A methionine at the very start of the target chain lay within the site described here, on the ribonuclease VapC from Actinomycetota. It shared that surface with other nonpolar side chains, several acidic residues and exposed loop backbone. The binder was a nanobody. None of the designs was made or assayed, and all structures and binding effects are predictions.

Target sequence: MKVIDASAFIDSVSHGERGPALGLHLEDDLFAPDLLVSEVLAFLRRKLQQGKLTQAEADDLVQRFRRAPIEYLHTWPYAEQIWQWRHTMTAYDATYVALAADLGATLVTSDLRLARAAAGLVPVIAV

Starting nanobody: QVKLEESGGGSVQAGGSLRLSCAASGHTLSQLTMGWFRQVPGKEREGVARIIRESGATWYADSVRDRFTISQDNAKNTVYLQMNSLKLEDTAIYYCTLVVLGLGGPRRLSRVWGQGTQVTVSS

Predicted complex (target, then binder):
Amino acid sequence: MKVIDASAFIDSVSHGERGPALGLHLEDDLFAPDLLVSEVLAFLRRKLQQGKLTQAEADDLVQRFRRAPIEYLHTWPYAEQIWQWRHTMTAYDATYVALAADLGATLVTSDLRLARAAAGLVPVIAV
Amino acid sequence: QVKLEESGGGSVQAGGSLRLSCAASGHTLSQLTMGWFRQVPGKEREGVARIIRESGATWYADSVRDRFTISQDNAKNTVYLQMNSLKLEDTAIYYCTLVVLGLGGPRRLSRVWGQGTQVTVSS
């Protein structure tokens, strides 16, 4: 059972060198906070605005994201835990870590900042 | 307590079809992913297909993609596995599974397994 962030999803569907390795870890049951939706879409919008994606490529990635077999969970139950971690990580990062801890799941990310912040709190697969 | 009841297994010739069913009963709250694993004796269980109950999103193992279809009937709390173009290597015990989210305590996720149903494909 895995919790994924936006970096793990985006890199798993990219043709970069990390895509295949991430894809193997994402064949498990996948969980994420609702925050993932906003973060993925915001990332795609930024890449489109920067000219790093065409409109057709961005639209395709949105559809692939919509079809991804991800269980979305509410993050309200983690508000106190997120607050307790306010000095060591962002609220955004703490949301993923708190979900992974509560579920007993492994966090999968290609964001080294999140991987370092989560280390020692939950099992992490950093690709 | 959640219980899973599988049905629809049996013997079929290669190229044939079978439809497996799995009905969940007992616990009706916090049911998440339902799906199918299979096991050949002496090997580890492998995932076959799963469906996200709320969204209907699906996953398939590469070995069964385009031959197997997972679907659900939420009114009956049941999932189905339609297995077409069956091959000798599809011979296994097929287990229904359900991921359940508990109400509290550490590690809220748990997985419930069915008893398994034998699928045998012969030439």

Numbering is sequential along each chain and follows no antibody scheme. In the starting model, L32 and T33 of CDR1 met target E71. In CDR2, R50 formed a salt bridge with target D29 and hydrogen-bonded to the backbone of E27 and D28, while binder I52, A57 and W59 gathered around target P69. From CDR3, V99, L109 and R111 lay against target M1, R111 also paired with D29, and R108 held target D102. Each trial substituted binder residues in the parent, meaning the best design so far.

Trial 1 combined I52V, G102S, G105R and R107L, and underperformed the parent in silico. The smaller V52 still rested on target P69, I70 and E71. In CDR3, L107 settled on target D102 and L103, but its neighbour R108 lost both its salt bridge and its backbone hydrogen bond to D102, which may explain the setback.

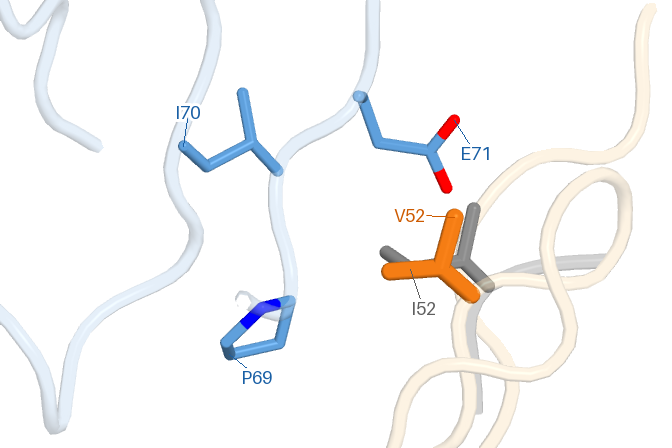
I52V beside target P69, I70 and E71, with the old side chain gray, the new one orange and target residues blue. In every panel, a dashed line is a polar contact in that particular model; a bond that most other predictions lack is treated as absent in the text.

In trial 2, T33K, R50K, I52F and S110Y were predicted to impair binding severely. The variant could not be placed reliably, so its contacts were unknown. T33 had hydrogen-bonded to target E71 and I52 had packed there too, so enlarging both may have crowded that loop.

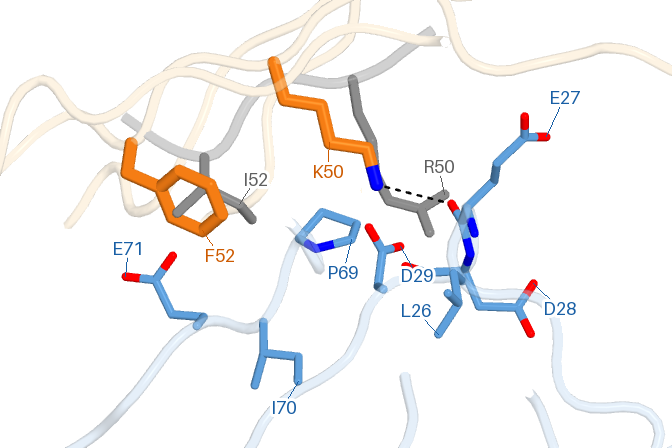
R50K and I52F with target L26 to D29 and P69 to E71.

Trial 3 introduced W59R, P106T, L109E and S110G, and underperformed by a wide margin in silico. No dependable pose emerged. In the parent, W59 had covered target E27 and P69, and L109 had nestled against target M1, F31 and L103. Putting charges on these largely nonpolar surfaces was probably costly, since charged groups resist losing their water.

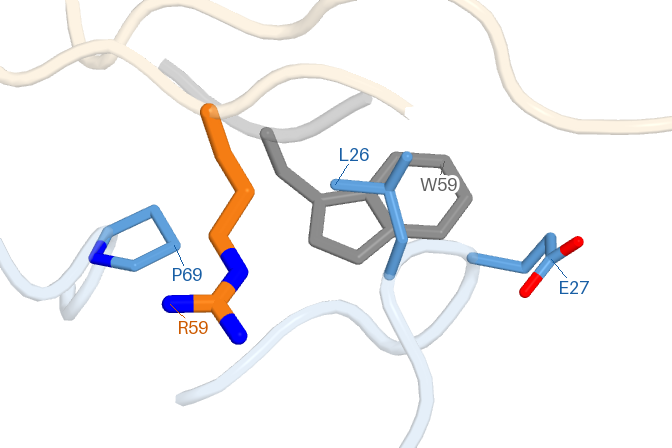
W59R near target L26, E27 and P69.

L32Q, R107K, R108F and R111Q, in trial 4, greatly impaired predicted binding. The pose was uncertain, but neither phenylalanine nor glutamine carries the charge that had paired R108 with target D102 and R111 with target D29, a plausible source of the loss.

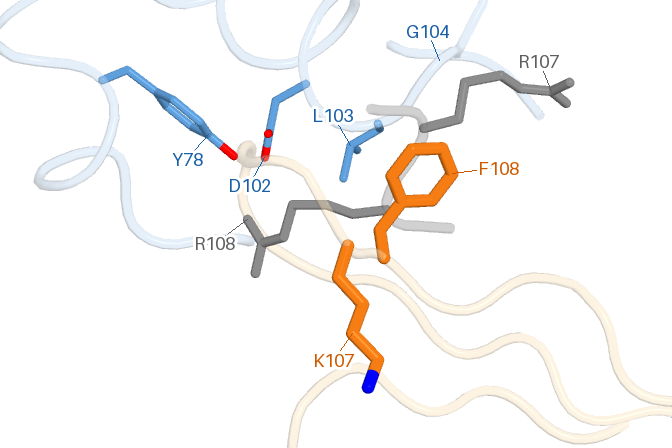
R108F and R107K overlaid on the parent's pose, near target Y78 and D102 to G104.

Trial 5 paired R50I with L101Y and strongly underperformed in silico, leaving no trustworthy model of the complex. An isoleucine side chain cannot donate the hydrogen bonds that R50 had given the target backbone. L101 had only grazed target L73 and L103, though a bulky tyrosine there could have added to the cost.

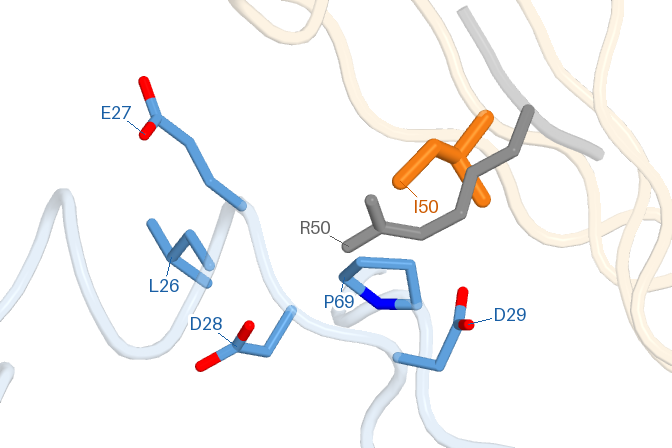
R50I beside target L26 to D29 and P69.

With L32I, T33I, R50Q and P106R, trial 6 was predicted to impair binding heavily. Its placement was unresolved. The substitutions removed the hydroxyl that T33 had offered target E71 and the charge that R50 had offered target D29, perhaps leaving both acids poorly partnered.

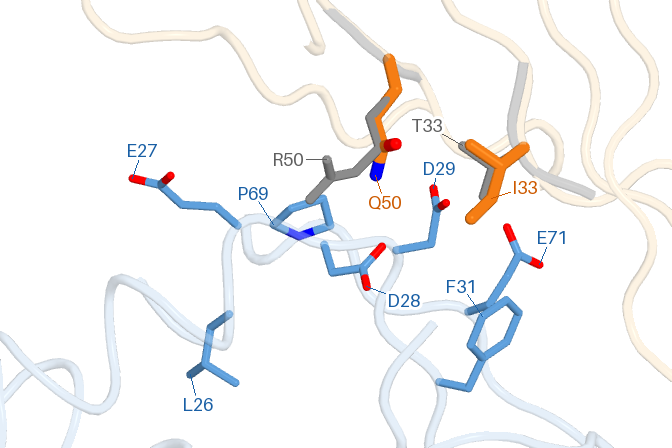
R50Q and T33I overlaid on the parent's pose, with target D29, F31, P69 and E71.

Trial 7 carried A57I, R107W, L109R and S110N, and markedly underperformed in silico. No convincing pose was found. As in trial 3, a charged residue replaced the leucine facing target M1, F31 and L103. That was a likely culprit, although extra bulk at binder position 57, beside target P69, could also have mattered.

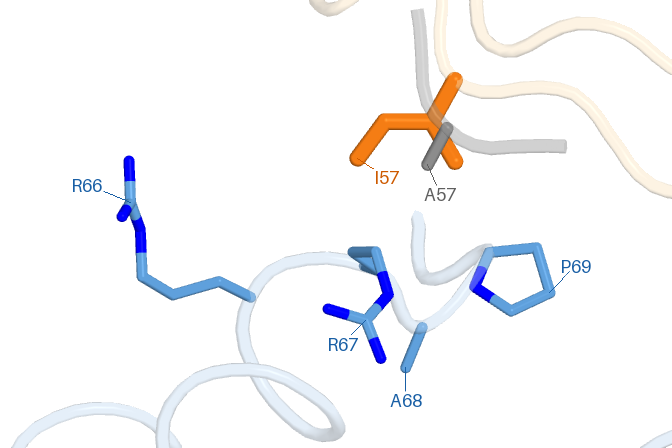
A57I next to target R66 to P69.

Trial 8 paired R50K with A57N and outperformed the parent in silico. K50 gave up the salt bridge to target D29, instead hydrogen-bonding to the backbone of L26 and D28 and leaning on P69. Where alanine had simply touched target P69, N57 hydrogen-bonded to the backbone of target R66 and A68 and lay against R67. Binder W59 also reached target L26. An amide suits exposed backbone and may have driven the gain, but neither substitution was tried alone. Both were carried forward.

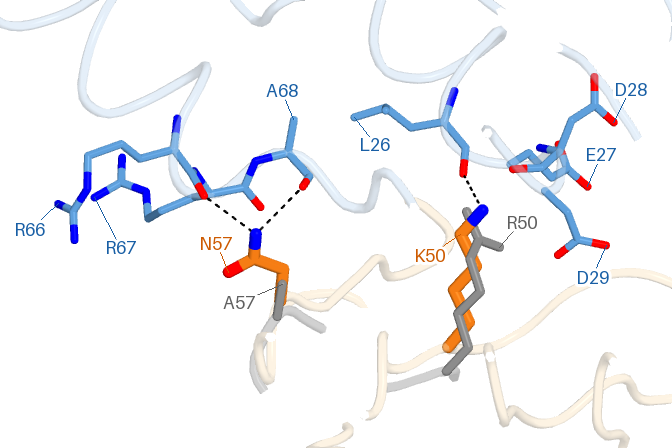
R50K and A57N with target L26 to D29 and R66 to A68.

In trial 9, L32H, L101R, G105D and R111N were predicted to impair binding sharply. H32 gained a hydrogen bond to target E71, and R101 formed a salt bridge with target D102. However, R108 lost its own bridge to D102, and N111 could not keep the one to target D29. The new polar contacts apparently did not repay those losses.

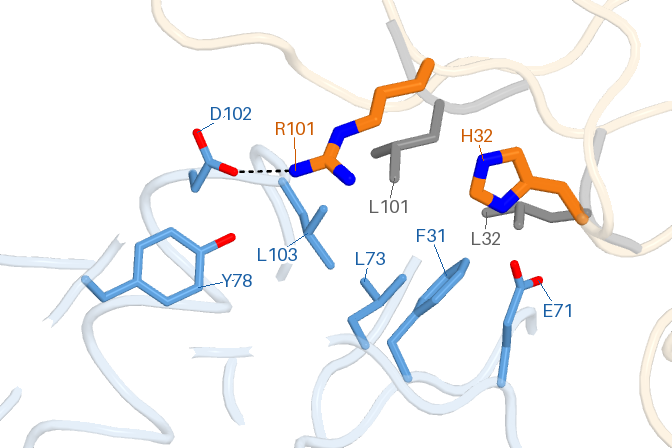
L32H and L101R among target F31, E71, L73 and D102.

Trial 10, comprising R53H, P106S, R108P and R111S, underperformed badly in silico and gave no reliable pose. It removed the arginines paired with target D102 and D29. Proline also lacks a backbone NH and restricts loop shape, so it may have disrupted the main-chain bond between binder position 108 and target D102.

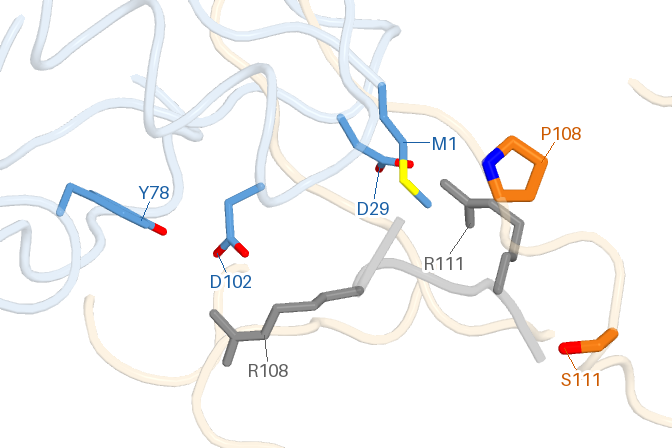
R111S and R108P overlaid on the parent's pose, near target M1, D29, Y78 and D102.

T28G, I52V, G104T and G105L, in trial 11, were predicted to improve binding. Binder G28 and T104 made no lasting target contact, and V52 kept the packing of isoleucine. L105 lay against target D102, which glycine had only brushed. Nearby, L101 met target L103, while R107 left target G104 and gained a hydrogen bond to Y78 and a main-chain bond with D102. R108 lost its salt bridge to D102 but kept its backbone bond. A better-seated CDR3 seemed the likeliest explanation, though no single substitution could be credited. All four passed into the new parent.

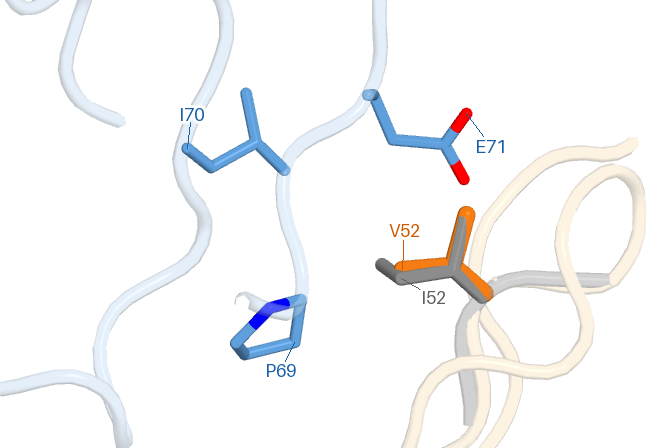
I52V against target P69, I70 and E71.

Trial 12 brought T33H, W59V, R108Q and L109Y, and substantially underperformed in silico. H33 and Y109 both hydrogen-bonded to target D29, but the nanobody shifted. Q108 lost steady contact, Y109 lacked leucine's hold on target L103, V59 no longer reached target E27, and K50 released the backbone of target L26 and E27. The new bonds seemed to come at the expense of the overall fit.

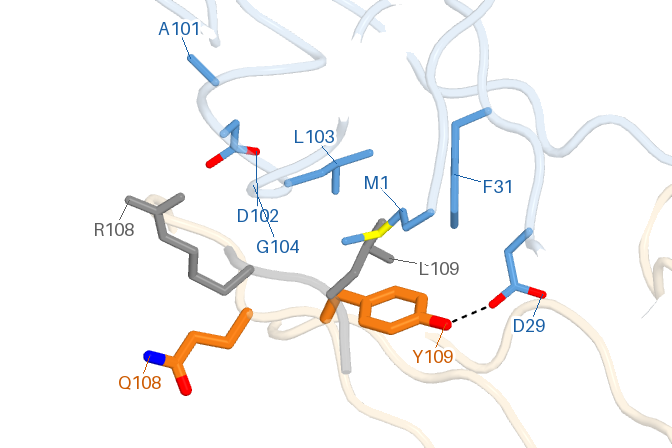
L109Y and R108Q with target M1, D29, F31 and A101 to G104.

In trial 13, R107N and R108I greatly impaired predicted binding. N107 still hydrogen-bonded to target D102, but lacked the parent's salt bridge to it and the bond to target Y78. I108 lost the links to the backbone of target A101 and D102. Binder L101 also came away from target L103, and L109 lost its main-chain bond there, suggesting that the arginine pair helped position the surrounding loop.

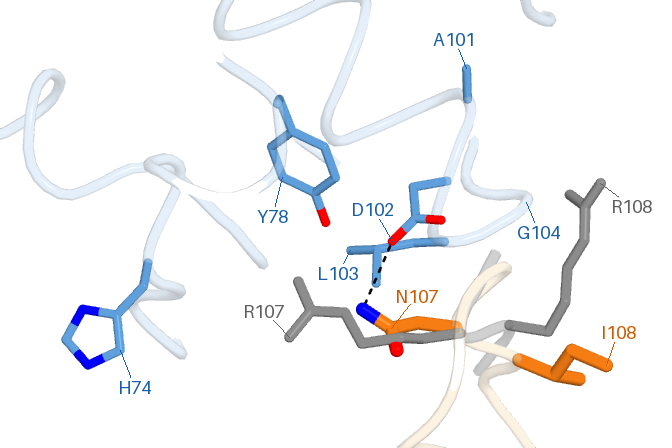
R107N and R108I near target H74, Y78 and A101 to G104.

Trial 14 combined L105V with R111Y and underperformed in silico. V105 stayed against target D102. Y111 rested on target M1 and D29, exchanging arginine's salt bridge for a hydrogen bond. Binder K50 then paired with D29 and let go of the backbone of target L26 and E27. One reading is that R111, by satisfying the acid, had left K50 free to engage backbone.

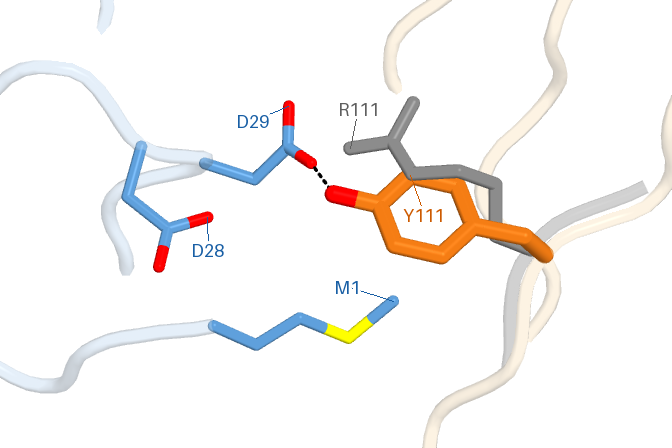
R111Y beside target M1, D28 and D29.

K50W, V52K, L101M and L109M made up trial 15, which was predicted to impair binding drastically. Without a credible pose, only the old contacts offered clues. Tryptophan probably could not copy lysine's bonds to the backbone of target L26 to D28, and V52K put a charge where valine had packed on target P69 and I70.

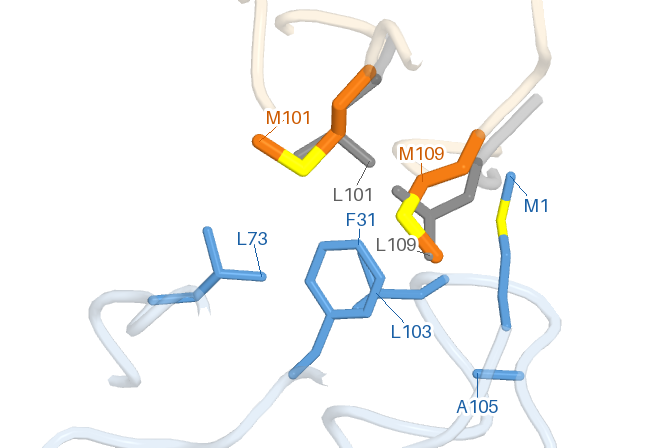
L109M and L101M among target M1, F31, L73 and L103.

Trial 16 made K50P and L105T, and severely underperformed in silico. The binding mode was unclear. Proline has no amino group to offer the target backbone and may have distorted the binder's own strand, while threonine offered less nonpolar surface where L105 had met target D102.

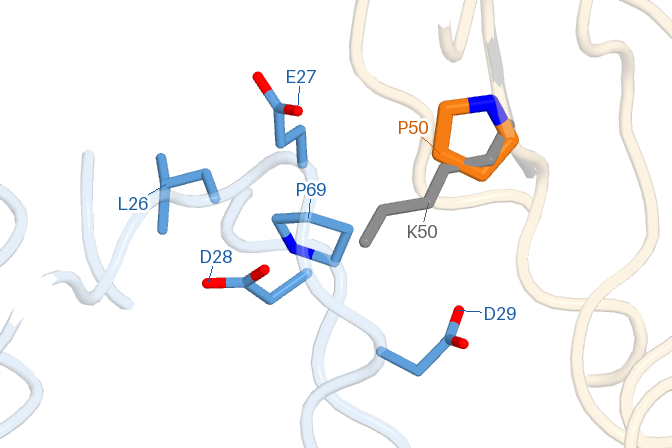
K50P overlaid on the parent's pose, with target L26 to D29 and P69.

For trial 17, L32I, W59T, L105Y and S110A were predicted to impair binding considerably. I32 added packing on target F31, and Y105 on target P77 and Y78. Yet T59 kept only target L26, losing E27 and P69. Binder T33 lost its hydrogen bonds to target E71, K50 lost its bond to target L26, and binder E54 approached the like-charged E71. Removing the broad tryptophan ring may have unsettled this side of the interface.

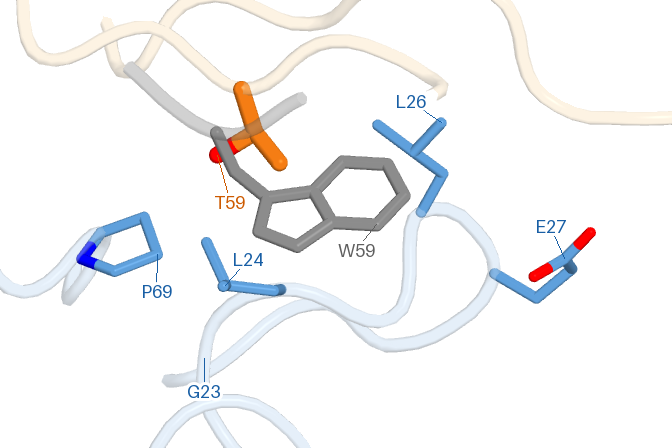
W59T near target G23, L24, L26, E27 and P69.

Trial 18 introduced V52P, L101P, L105V and L109F, and underperformed greatly in silico. The complex could not be modelled with confidence. Prolines replaced residues that had packed on target P69 to E71 and on L103, possibly bending both binder loops, and phenylalanine may have fitted poorly in leucine's place by target M1 and F31.

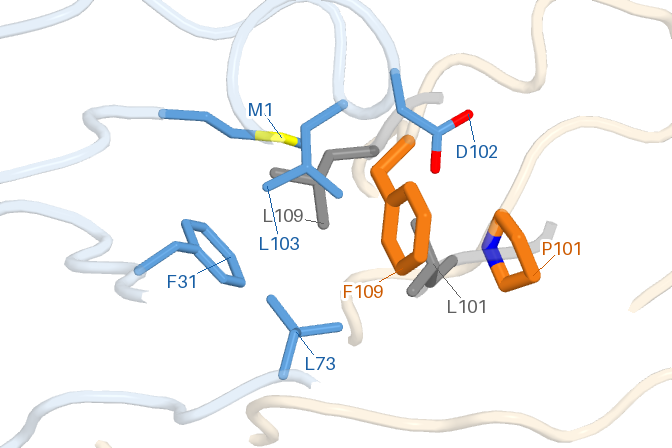
L109F and L101P with target M1, F31, L73, D102 and L103.

The best design overall came from trial 11. It carried T28G, R50K, I52V, A57N, G104T and G105L, far outperformed the starting nanobody in silico, and had a confidently predicted interface.

Final nanobody: QVKLEESGGGSVQAGGSLRLSCAASGHGLSQLTMGWFRQVPGKEREGVAKIVRESGNTWYADSVRDRFTISQDNAKNTVYLQMNSLKLEDTAIYYCTLVVLGLTLPRRLSRVWGQGTQVTVSS

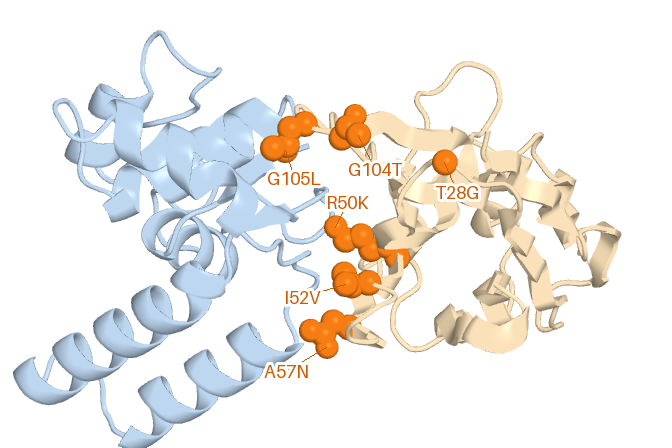
The whole final complex, with the target pale blue, the binder pale orange and side chains that differ from the start as orange spheres.

Because substitutions always came in groups, the preferences of single positions remain inferences. In CDR2, the predictions favored side chains that hydrogen-bond to exposed target backbone: lysine at 50 for L26 to D28, and asparagine at 57 for R66 and A68. Alongside them they favored valine or isoleucine at 52 and tryptophan at 59 around target P69, with binder L32 and T33 meeting target E71. In CDR3, they favored leucine at 109 against target M1, F31 and L103, supported by nonpolar binder residues at 99, 101 and 105. Arginines at 107 and 108 held the region around target D102, and another at 111 paired with target D29.

The predictions disfavored designs that put a charge or an aromatic ring at binder position 109, replaced W59, removed the positive charge at 50, 108 or 111, or placed proline at contact positions. Added contacts generally did not improve predicted binding when the established hydrogen bonds and packing were lost to make room for them.